Biochemist: A methionine in one of the target's loops lies among several binder side chains. The target is a TfoX/Sxy family protein from Tenuifilum, possibly a single domain of it.

Target sequence: MNPFDALKERLLQIDGVEESTIMRKPCLRFNGDFLAMYLEKNNAIVIKTKPQLVKKYIDQGIASPFNITGRNFKEWIQLDQEFHNLAYDIITESIQM

Starting minibinder: SEEAEELRFLKRVLREIARALKRIAENGERPVIRVRVPKKSPAYRQILKDFVELFSSAGVTLTITREGDIALIEVELNN

Modelled complex:
């Protein structure tokens, strides 16, 4: 079981959170908008949040920028394995905003 | 298989977007990507919609139009 499965079960209990896909990979959406996904090859949790929270978590050293084509995504962060225990709080903070 | 073909299309589109972004950054161009869509199906339409959503989060506006089996993807930066 990957670390995202337990997190997903918790998050799906929140109204508006649903299973979906993006780029043919499993993800979670909140009210139709991308919320989070797991990248198996990186063992990383990717989370969409507000730009000010992205900056906060990167400055705190707990997240890294999400980057695909040489561009950092203003609203996405990547949590590596040592920070997966923070994912629930980070995602729920995003939902409350 | 259809899944493998869809993945190849996904990777091709991603590569073309990356090249377009480089051209914008280096030359200030307004590139338009032309890619063949292997068949008319919800899977290919969804891949393109997913790219629009994904790159919107990176400050990139993708505008997609279809001319037959060709997708025209206009790429703009929205800083």

Structural biologist: That is the target's Met23. The binder's two helices cover it and Arg24, and also reach the target's Thr69, Arg71, Phe73 and Trp76. All structures and binding effects here are computed estimates that experiments would have to confirm.

Biochemist: Every swap is in the binder, and each step is compared with the running best. Leu10, in the first helix, rests on the target's Met23. Good or bad for binding: leucine 10 to tyrosine?

Structural biologist: Bad, by prediction. No reliable binding arrangement emerges, perhaps because the ring is too bulky here. The starting design stays.

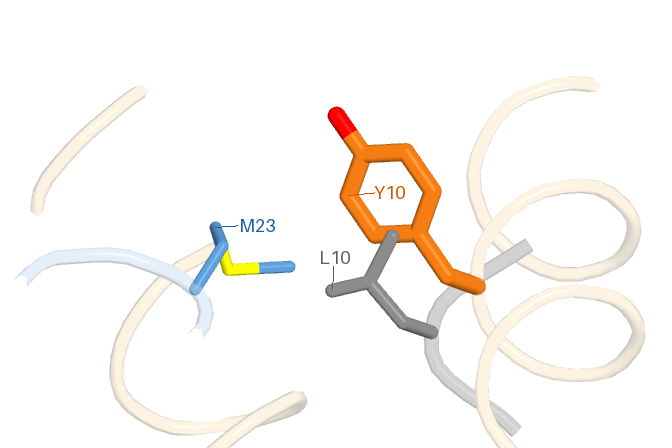
Leucine 10 to tyrosine near the target's Met23, with the old side chain gray, the new one orange and target residues blue. In every panel, a dashed line is a polar contact in that particular model; the discussion ignores those that don't recur across predictions.

Biochemist: Ala58, in the second helix, touches the target's Phe73 and hydrogen-bonds through its backbone to Arg71. Is alanine 58 to serine expected to enhance or reduce affinity?

Structural biologist: Expected to do neither. Serine keeps both contacts, probably because it is nearly as small. It is not carried forward.

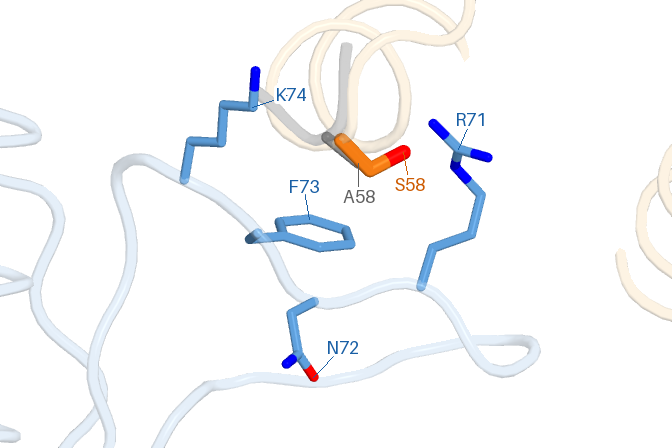
Alanine 58 to serine, with the target's Arg71, Asn72, Phe73 and Lys74.

Biochemist: Leu54, in the second helix, sits against the target's Ile68, Phe73 and Trp76. Suppose leucine 54 to methionine were present. Would this be a poorer binder?

Structural biologist: No, a better one in the model, and it becomes the running best. Met54 keeps both aromatic partners and trades Ile68 for Met23, a reach its flexible, unbranched chain probably allows. The binder's Glu3 also gains a salt bridge to the target's Arg24.

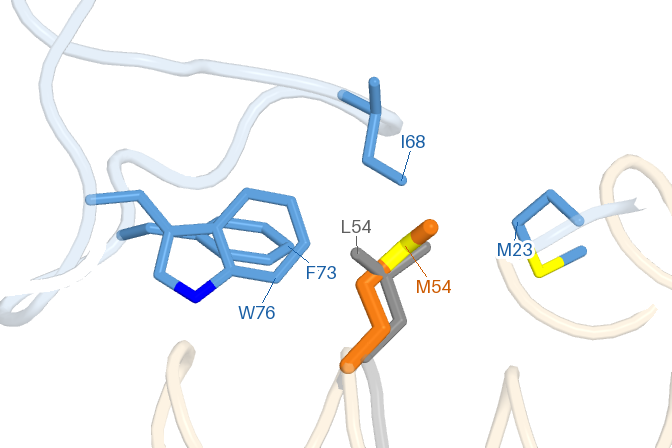
Leucine 54 to methionine, with the target's Met23, Ile68, Phe73 and Trp76.

Biochemist: Leu21, in the first helix, meets the target's Arg71, while Phe55, in the second, covers Ile68 and Thr69. With leucine 21 to glutamine and phenylalanine 55 to tyrosine, would binding suffer?

Structural biologist: Yes, predicted binding suffers, so neither stays. Gln21 only grazes the target, Tyr55 loses Ile68, and the binder's Leu14 and Ala18 leave Thr69. Added polarity may loosen this patch, but either swap could be responsible.

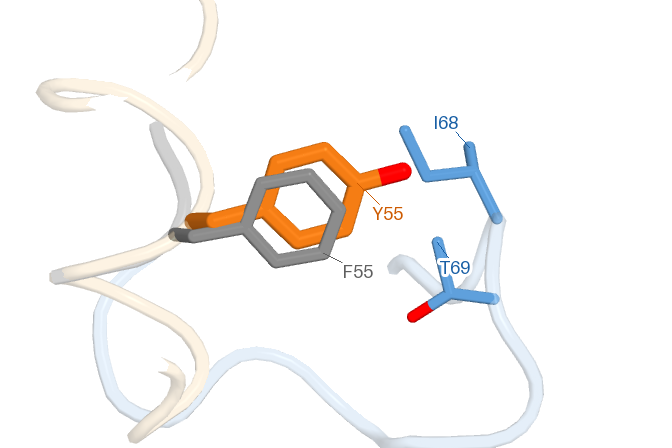
Phenylalanine 55 to tyrosine, with the target's Ile68 and Thr69.

Biochemist: Leu14 touches the target's Thr69. Glu53 forms a salt bridge with the target's Arg29 and hydrogen-bonds to the Phe34 backbone. Good or bad: leucine 14 to alanine with glutamate 53 to leucine?

Structural biologist: Very bad, as computed, with no dependable complex. Leucine cannot make glutamate's polar bonds and alanine offers less packing, but their effects are inseparable. Both are dropped.

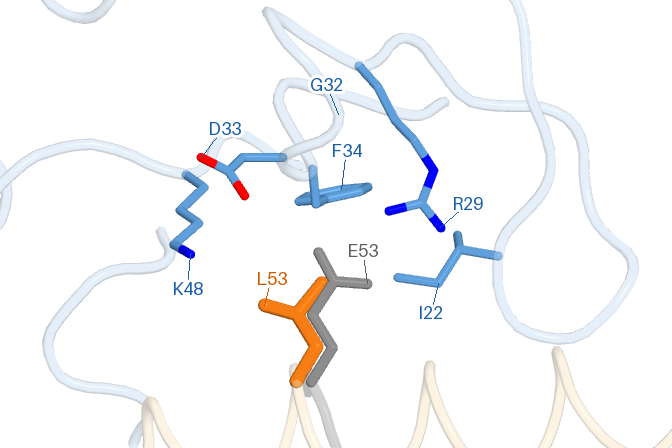
Glutamate 53 to leucine, with the target's Ile22, Arg29, Gly32, Asp33, Phe34 and Lys48.

Biochemist: Leu7, in the first helix, just brushes the target's Arg24. Is leucine 7 to isoleucine, with glutamate 53 to histidine at that same salt bridge, expected to enhance or reduce affinity?

Structural biologist: Expected to reduce it sharply, and the placement is again uncertain, so both go. Losing the carboxylate is common to these two steps, which suggests it matters, though neither isolates it.

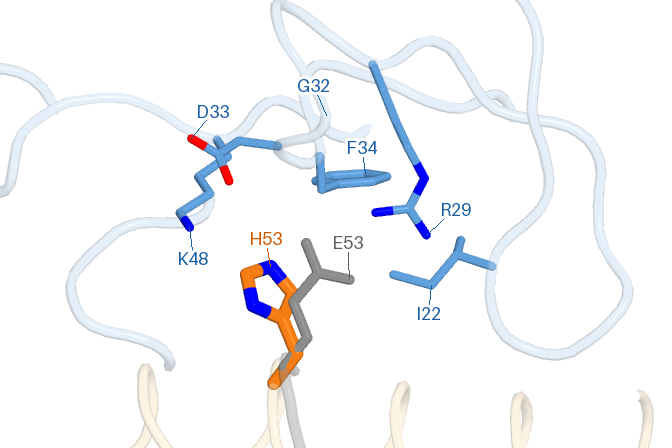
Glutamate 53 to histidine, with the target's Ile22, Arg29, Gly32, Asp33, Phe34 and Lys48.

Biochemist: Glu6, in the first helix, lies along the target's Arg24 and pairs with its charge. Suppose glutamate 6 to isoleucine were present. A poorer binder?

Structural biologist: No, a far better one by prediction, and the new running best. Ile6 still leans on Arg24. Arginine's hydrocarbon stem may welcome a nonpolar neighbour while the binder's Glu3 supplies the charge. Some packing by the binder's Leu14, Leu21 and Phe55 disappears, so contacts alone don't explain so large a gain.

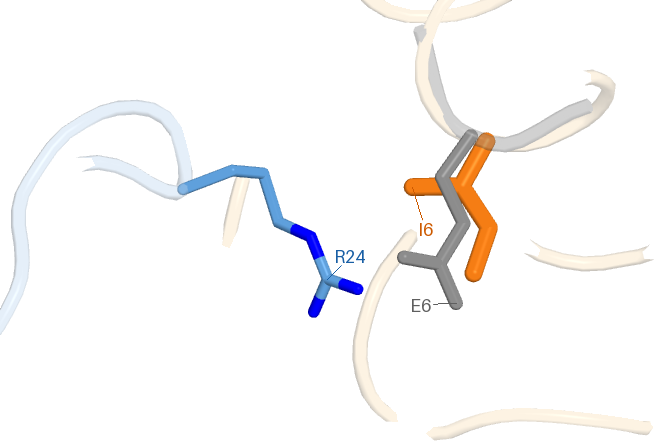
Glutamate 6 to isoleucine, with the target's Arg24.

Biochemist: Phe55 now rests on the target's Thr69. If phenylalanine 55 to valine were made, would binding suffer?

Structural biologist: Yes, severely in the prediction, which finds no trustworthy fit. Valine is short and suits helices poorly, so it may fail to fill the ring's space. Phe55 stays.

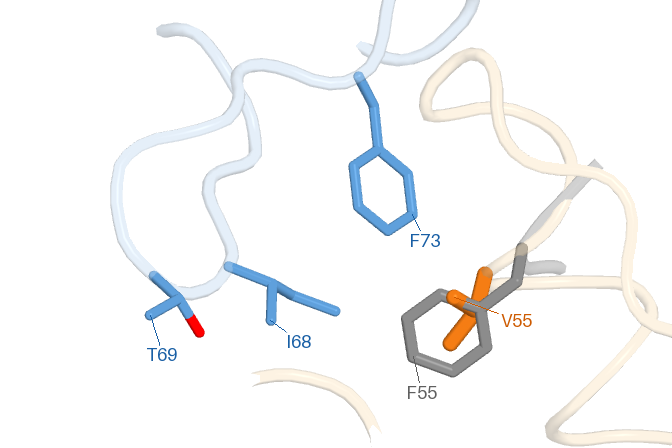
Phenylalanine 55 to valine, with the target's Ile68, Thr69 and Phe73.

Biochemist: Ala18, in the first helix, also touches the target's Thr69. Good or bad: alanine 18 to leucine?

Structural biologist: Predicted to be bad, so alanine stays. Leu18 reaches Thr69, but the binder's Phe55 loses it, and Ser57 loses a backbone bond to the target's Glu75. The extra bulk seems to displace its neighbours.

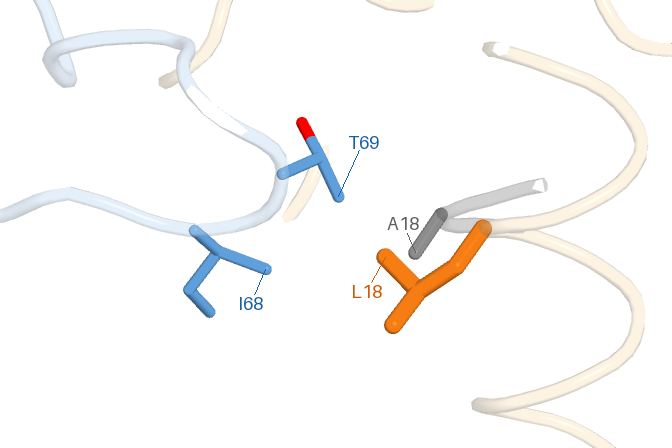
Alanine 18 to leucine, with the target's Ile68 and Thr69.

Biochemist: Leu10 contacts the target's Met23, and Ala43, in the second helix, hardly reaches Arg24. Is leucine 10 to phenylalanine with alanine 43 to leucine expected to enhance or reduce affinity?

Structural biologist: Expected to reduce it greatly, and neither is kept. Phe10 holds Met23 and Leu43 meets Arg24, but the binder's Ile47 loses that arginine. Crowding by either residue is plausible, and would echo the tyrosine result.

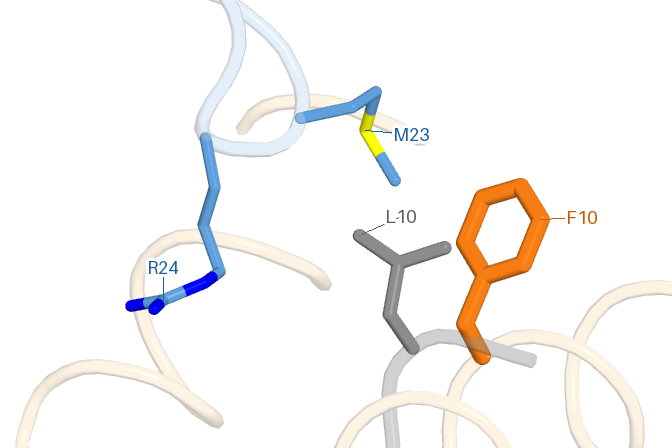
Leucine 10 to phenylalanine, with the target's Met23 and Arg24.

Biochemist: Ser57, in the second helix, bonds backbone to backbone with the target's Lys74 and Glu75, and also hydrogen-bonds to Glu75 and Trp76. Suppose serine 57 to aspartate were present. A poorer binder?

Structural biologist: Yes, poorer as modelled, so serine stays. Asp57 gains a salt bridge to the target's Lys48, but loses the bonds to Glu75 and puts a negative charge beside it. Those costs probably outweigh the gain.

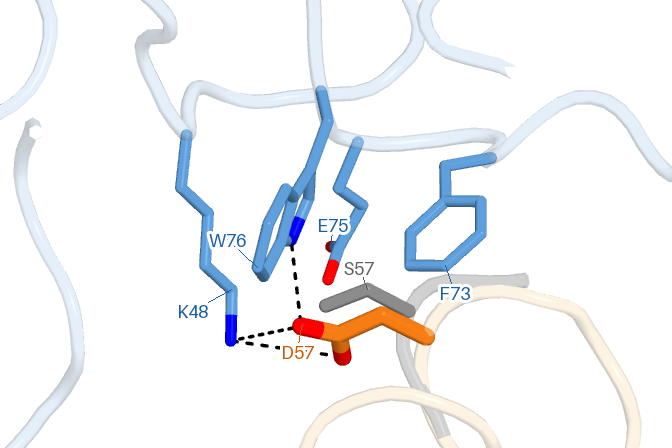
Serine 57 to aspartate, with the target's Lys48, Phe73, Glu75 and Trp76.

Biochemist: Asp50, in the second helix, nestles against the target's Ile22 and Met23, hydrogen-bonding to the Met23 backbone. With aspartate 50 to proline, would binding suffer?

Structural biologist: Yes, heavily by prediction, with no convincing complex. Proline cannot supply that side-chain bond and may distort the helix. It is dropped.

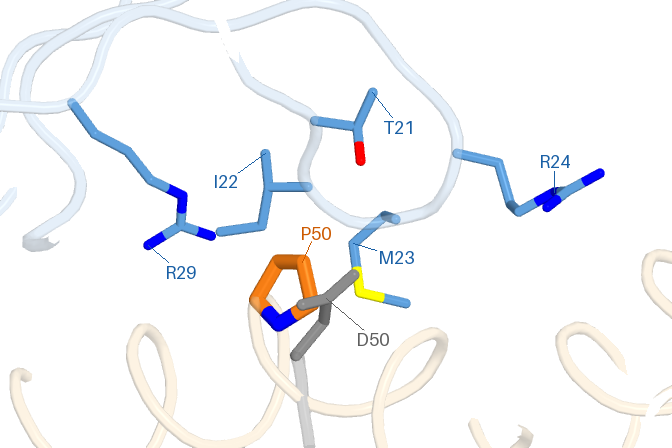
Aspartate 50 to proline, laid onto the earlier design's pose, with the target's Thr21, Ile22, Met23, Arg24 and Arg29.

Biochemist: Ile47, in the second helix, lies against the target's Arg24, and Ser57 has its bonds around Glu75. Good or bad: isoleucine 47 to tryptophan with serine 57 to tyrosine?

Structural biologist: Very bad in the model, which cannot place the binder with certainty. Either large ring could overfill its space, and neither stays.

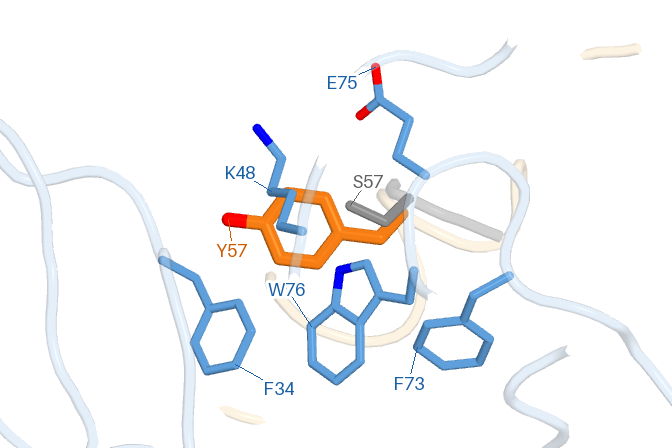
Serine 57 to tyrosine, with the target's Phe34, Lys48, Phe73, Glu75 and Trp76.

Biochemist: Back to Asp50 and its bond to the target's Met23 backbone. Is aspartate 50 to tyrosine expected to enhance or reduce affinity?

Structural biologist: Expected to reduce it drastically, again without a settled arrangement. Tyrosine tolerates helices better than proline, so the shared problem is probably losing a compact hydrogen-bond acceptor. Asp50 stays.

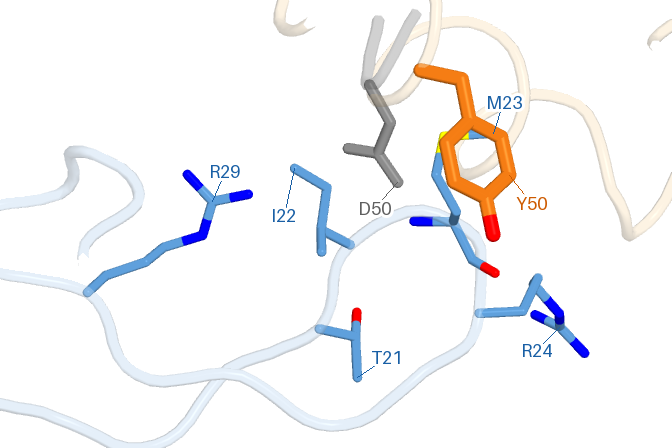
Aspartate 50 to tyrosine, laid onto the earlier design's pose, with the target's Thr21, Ile22, Met23, Arg24 and Arg29.

Biochemist: Ala58 still sits by the target's Arg71 and Phe73. Suppose alanine 58 to leucine were present. A poorer binder?

Structural biologist: Yes, far poorer by prediction, so it goes. Leu58 touches both but loses the backbone bond to Arg71, and the binder's Val60 leaves that arginine too. Since serine is tolerated, size looks like the limit.

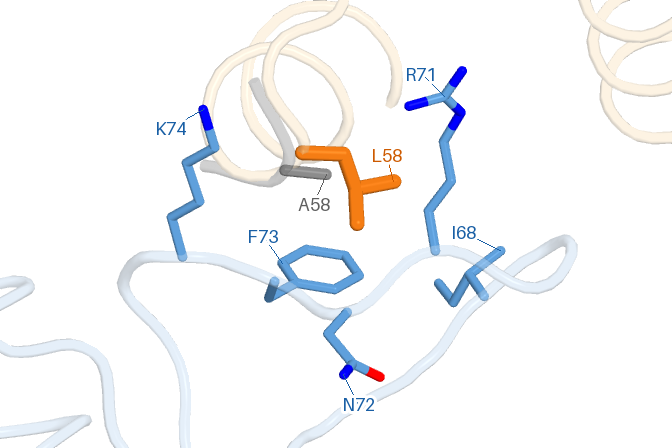
Alanine 58 to leucine, with the target's Ile68, Arg71, Asn72, Phe73 and Lys74.

Biochemist: Leu10 and Phe51 press on the target's Met23 from different helices. With leucine 10 to isoleucine and phenylalanine 51 to alanine, would binding suffer?

Structural biologist: No, predicted binding actually improves, making this the running best. Ile10 spans Met23 and Arg24, while Ala51 scarcely touches Met23. The binder's Leu14 and Ile47 now reach that methionine, and Asp50 gains a salt bridge to the target's Arg29. Removing the ring may let Met23 settle in, but the credit belongs to the pair.

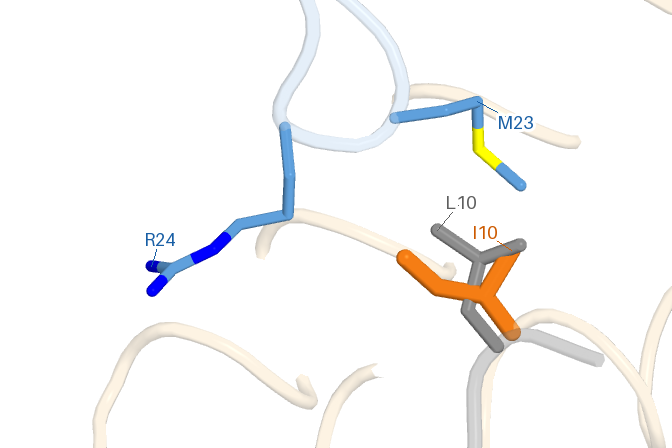
Leucine 10 to isoleucine, with the target's Met23 and Arg24.

Biochemist: Phe55 covers the target's Thr69, and Gly59, in a loop, skims the target's Arg71 and Lys74. Good or bad: phenylalanine 55 to isoleucine with glycine 59 to leucine?

Structural biologist: Very bad, as computed, with no credible placement, so both are dropped. Losing the ring recalls the valine result, though replacing a flexible glycine could also strain the loop.

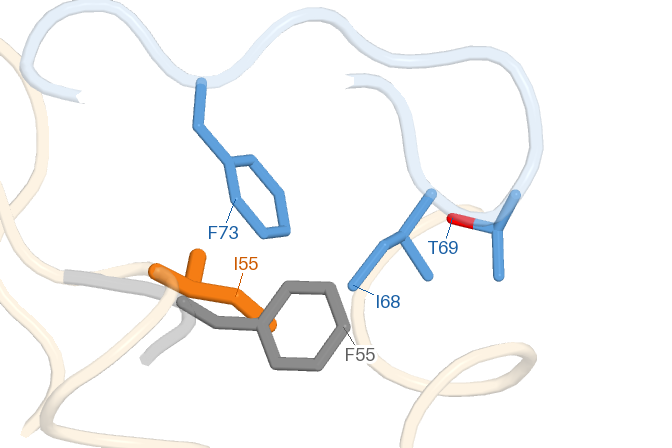
Phenylalanine 55 to isoleucine, with the target's Ile68, Thr69 and Phe73.

Biochemist: Which design is best overall?

Structural biologist: The one carrying Ile6, Ile10, Ala51 and Met54. It is predicted to bind far better than the start, with a confidently modelled interface.

Final sequence: SEEAEILRFIKRVLREIARALKRIAENGERPVIRVRVPKKSPAYRQILKDAVEMFSSAGVTLTITREGDIALIEVELNN

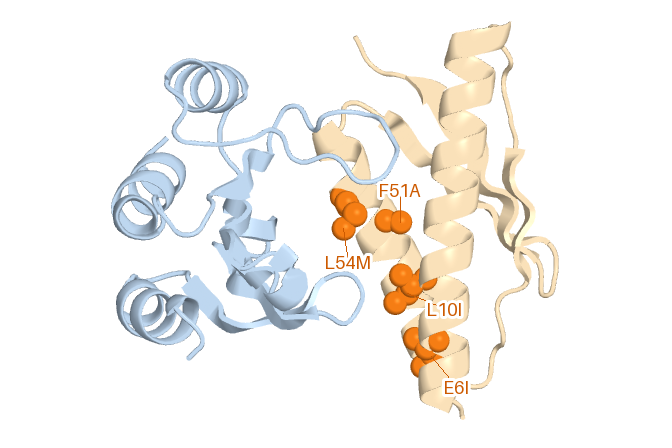
The whole final complex, with the target pale blue, the binder pale orange and side chains that differ from the start as orange spheres.

Biochemist: So what does this target want from a binder?

Structural biologist: The predictions favor a nonpolar, non-aromatic lining for the target's Met23 and Arg24, made by the binder's Ile6, Ile10, Leu14 and Ile47, with Ala51 leaving room and Glu3 countering the arginine. Flexible Met54 links the target's Met23 to Phe73 and Trp76, and Phe55 suits Thr69.

They also favor Asp50, and probably Glu53, for bonding to the target's backbone and Arg29, along with small side chains at binder positions 18, 57 and 58. They count against rings at 10 or 50, proline at 50, leucine at 18 or 58, a short branched residue at 55, and a negative charge at 57 beside the target's Glu75.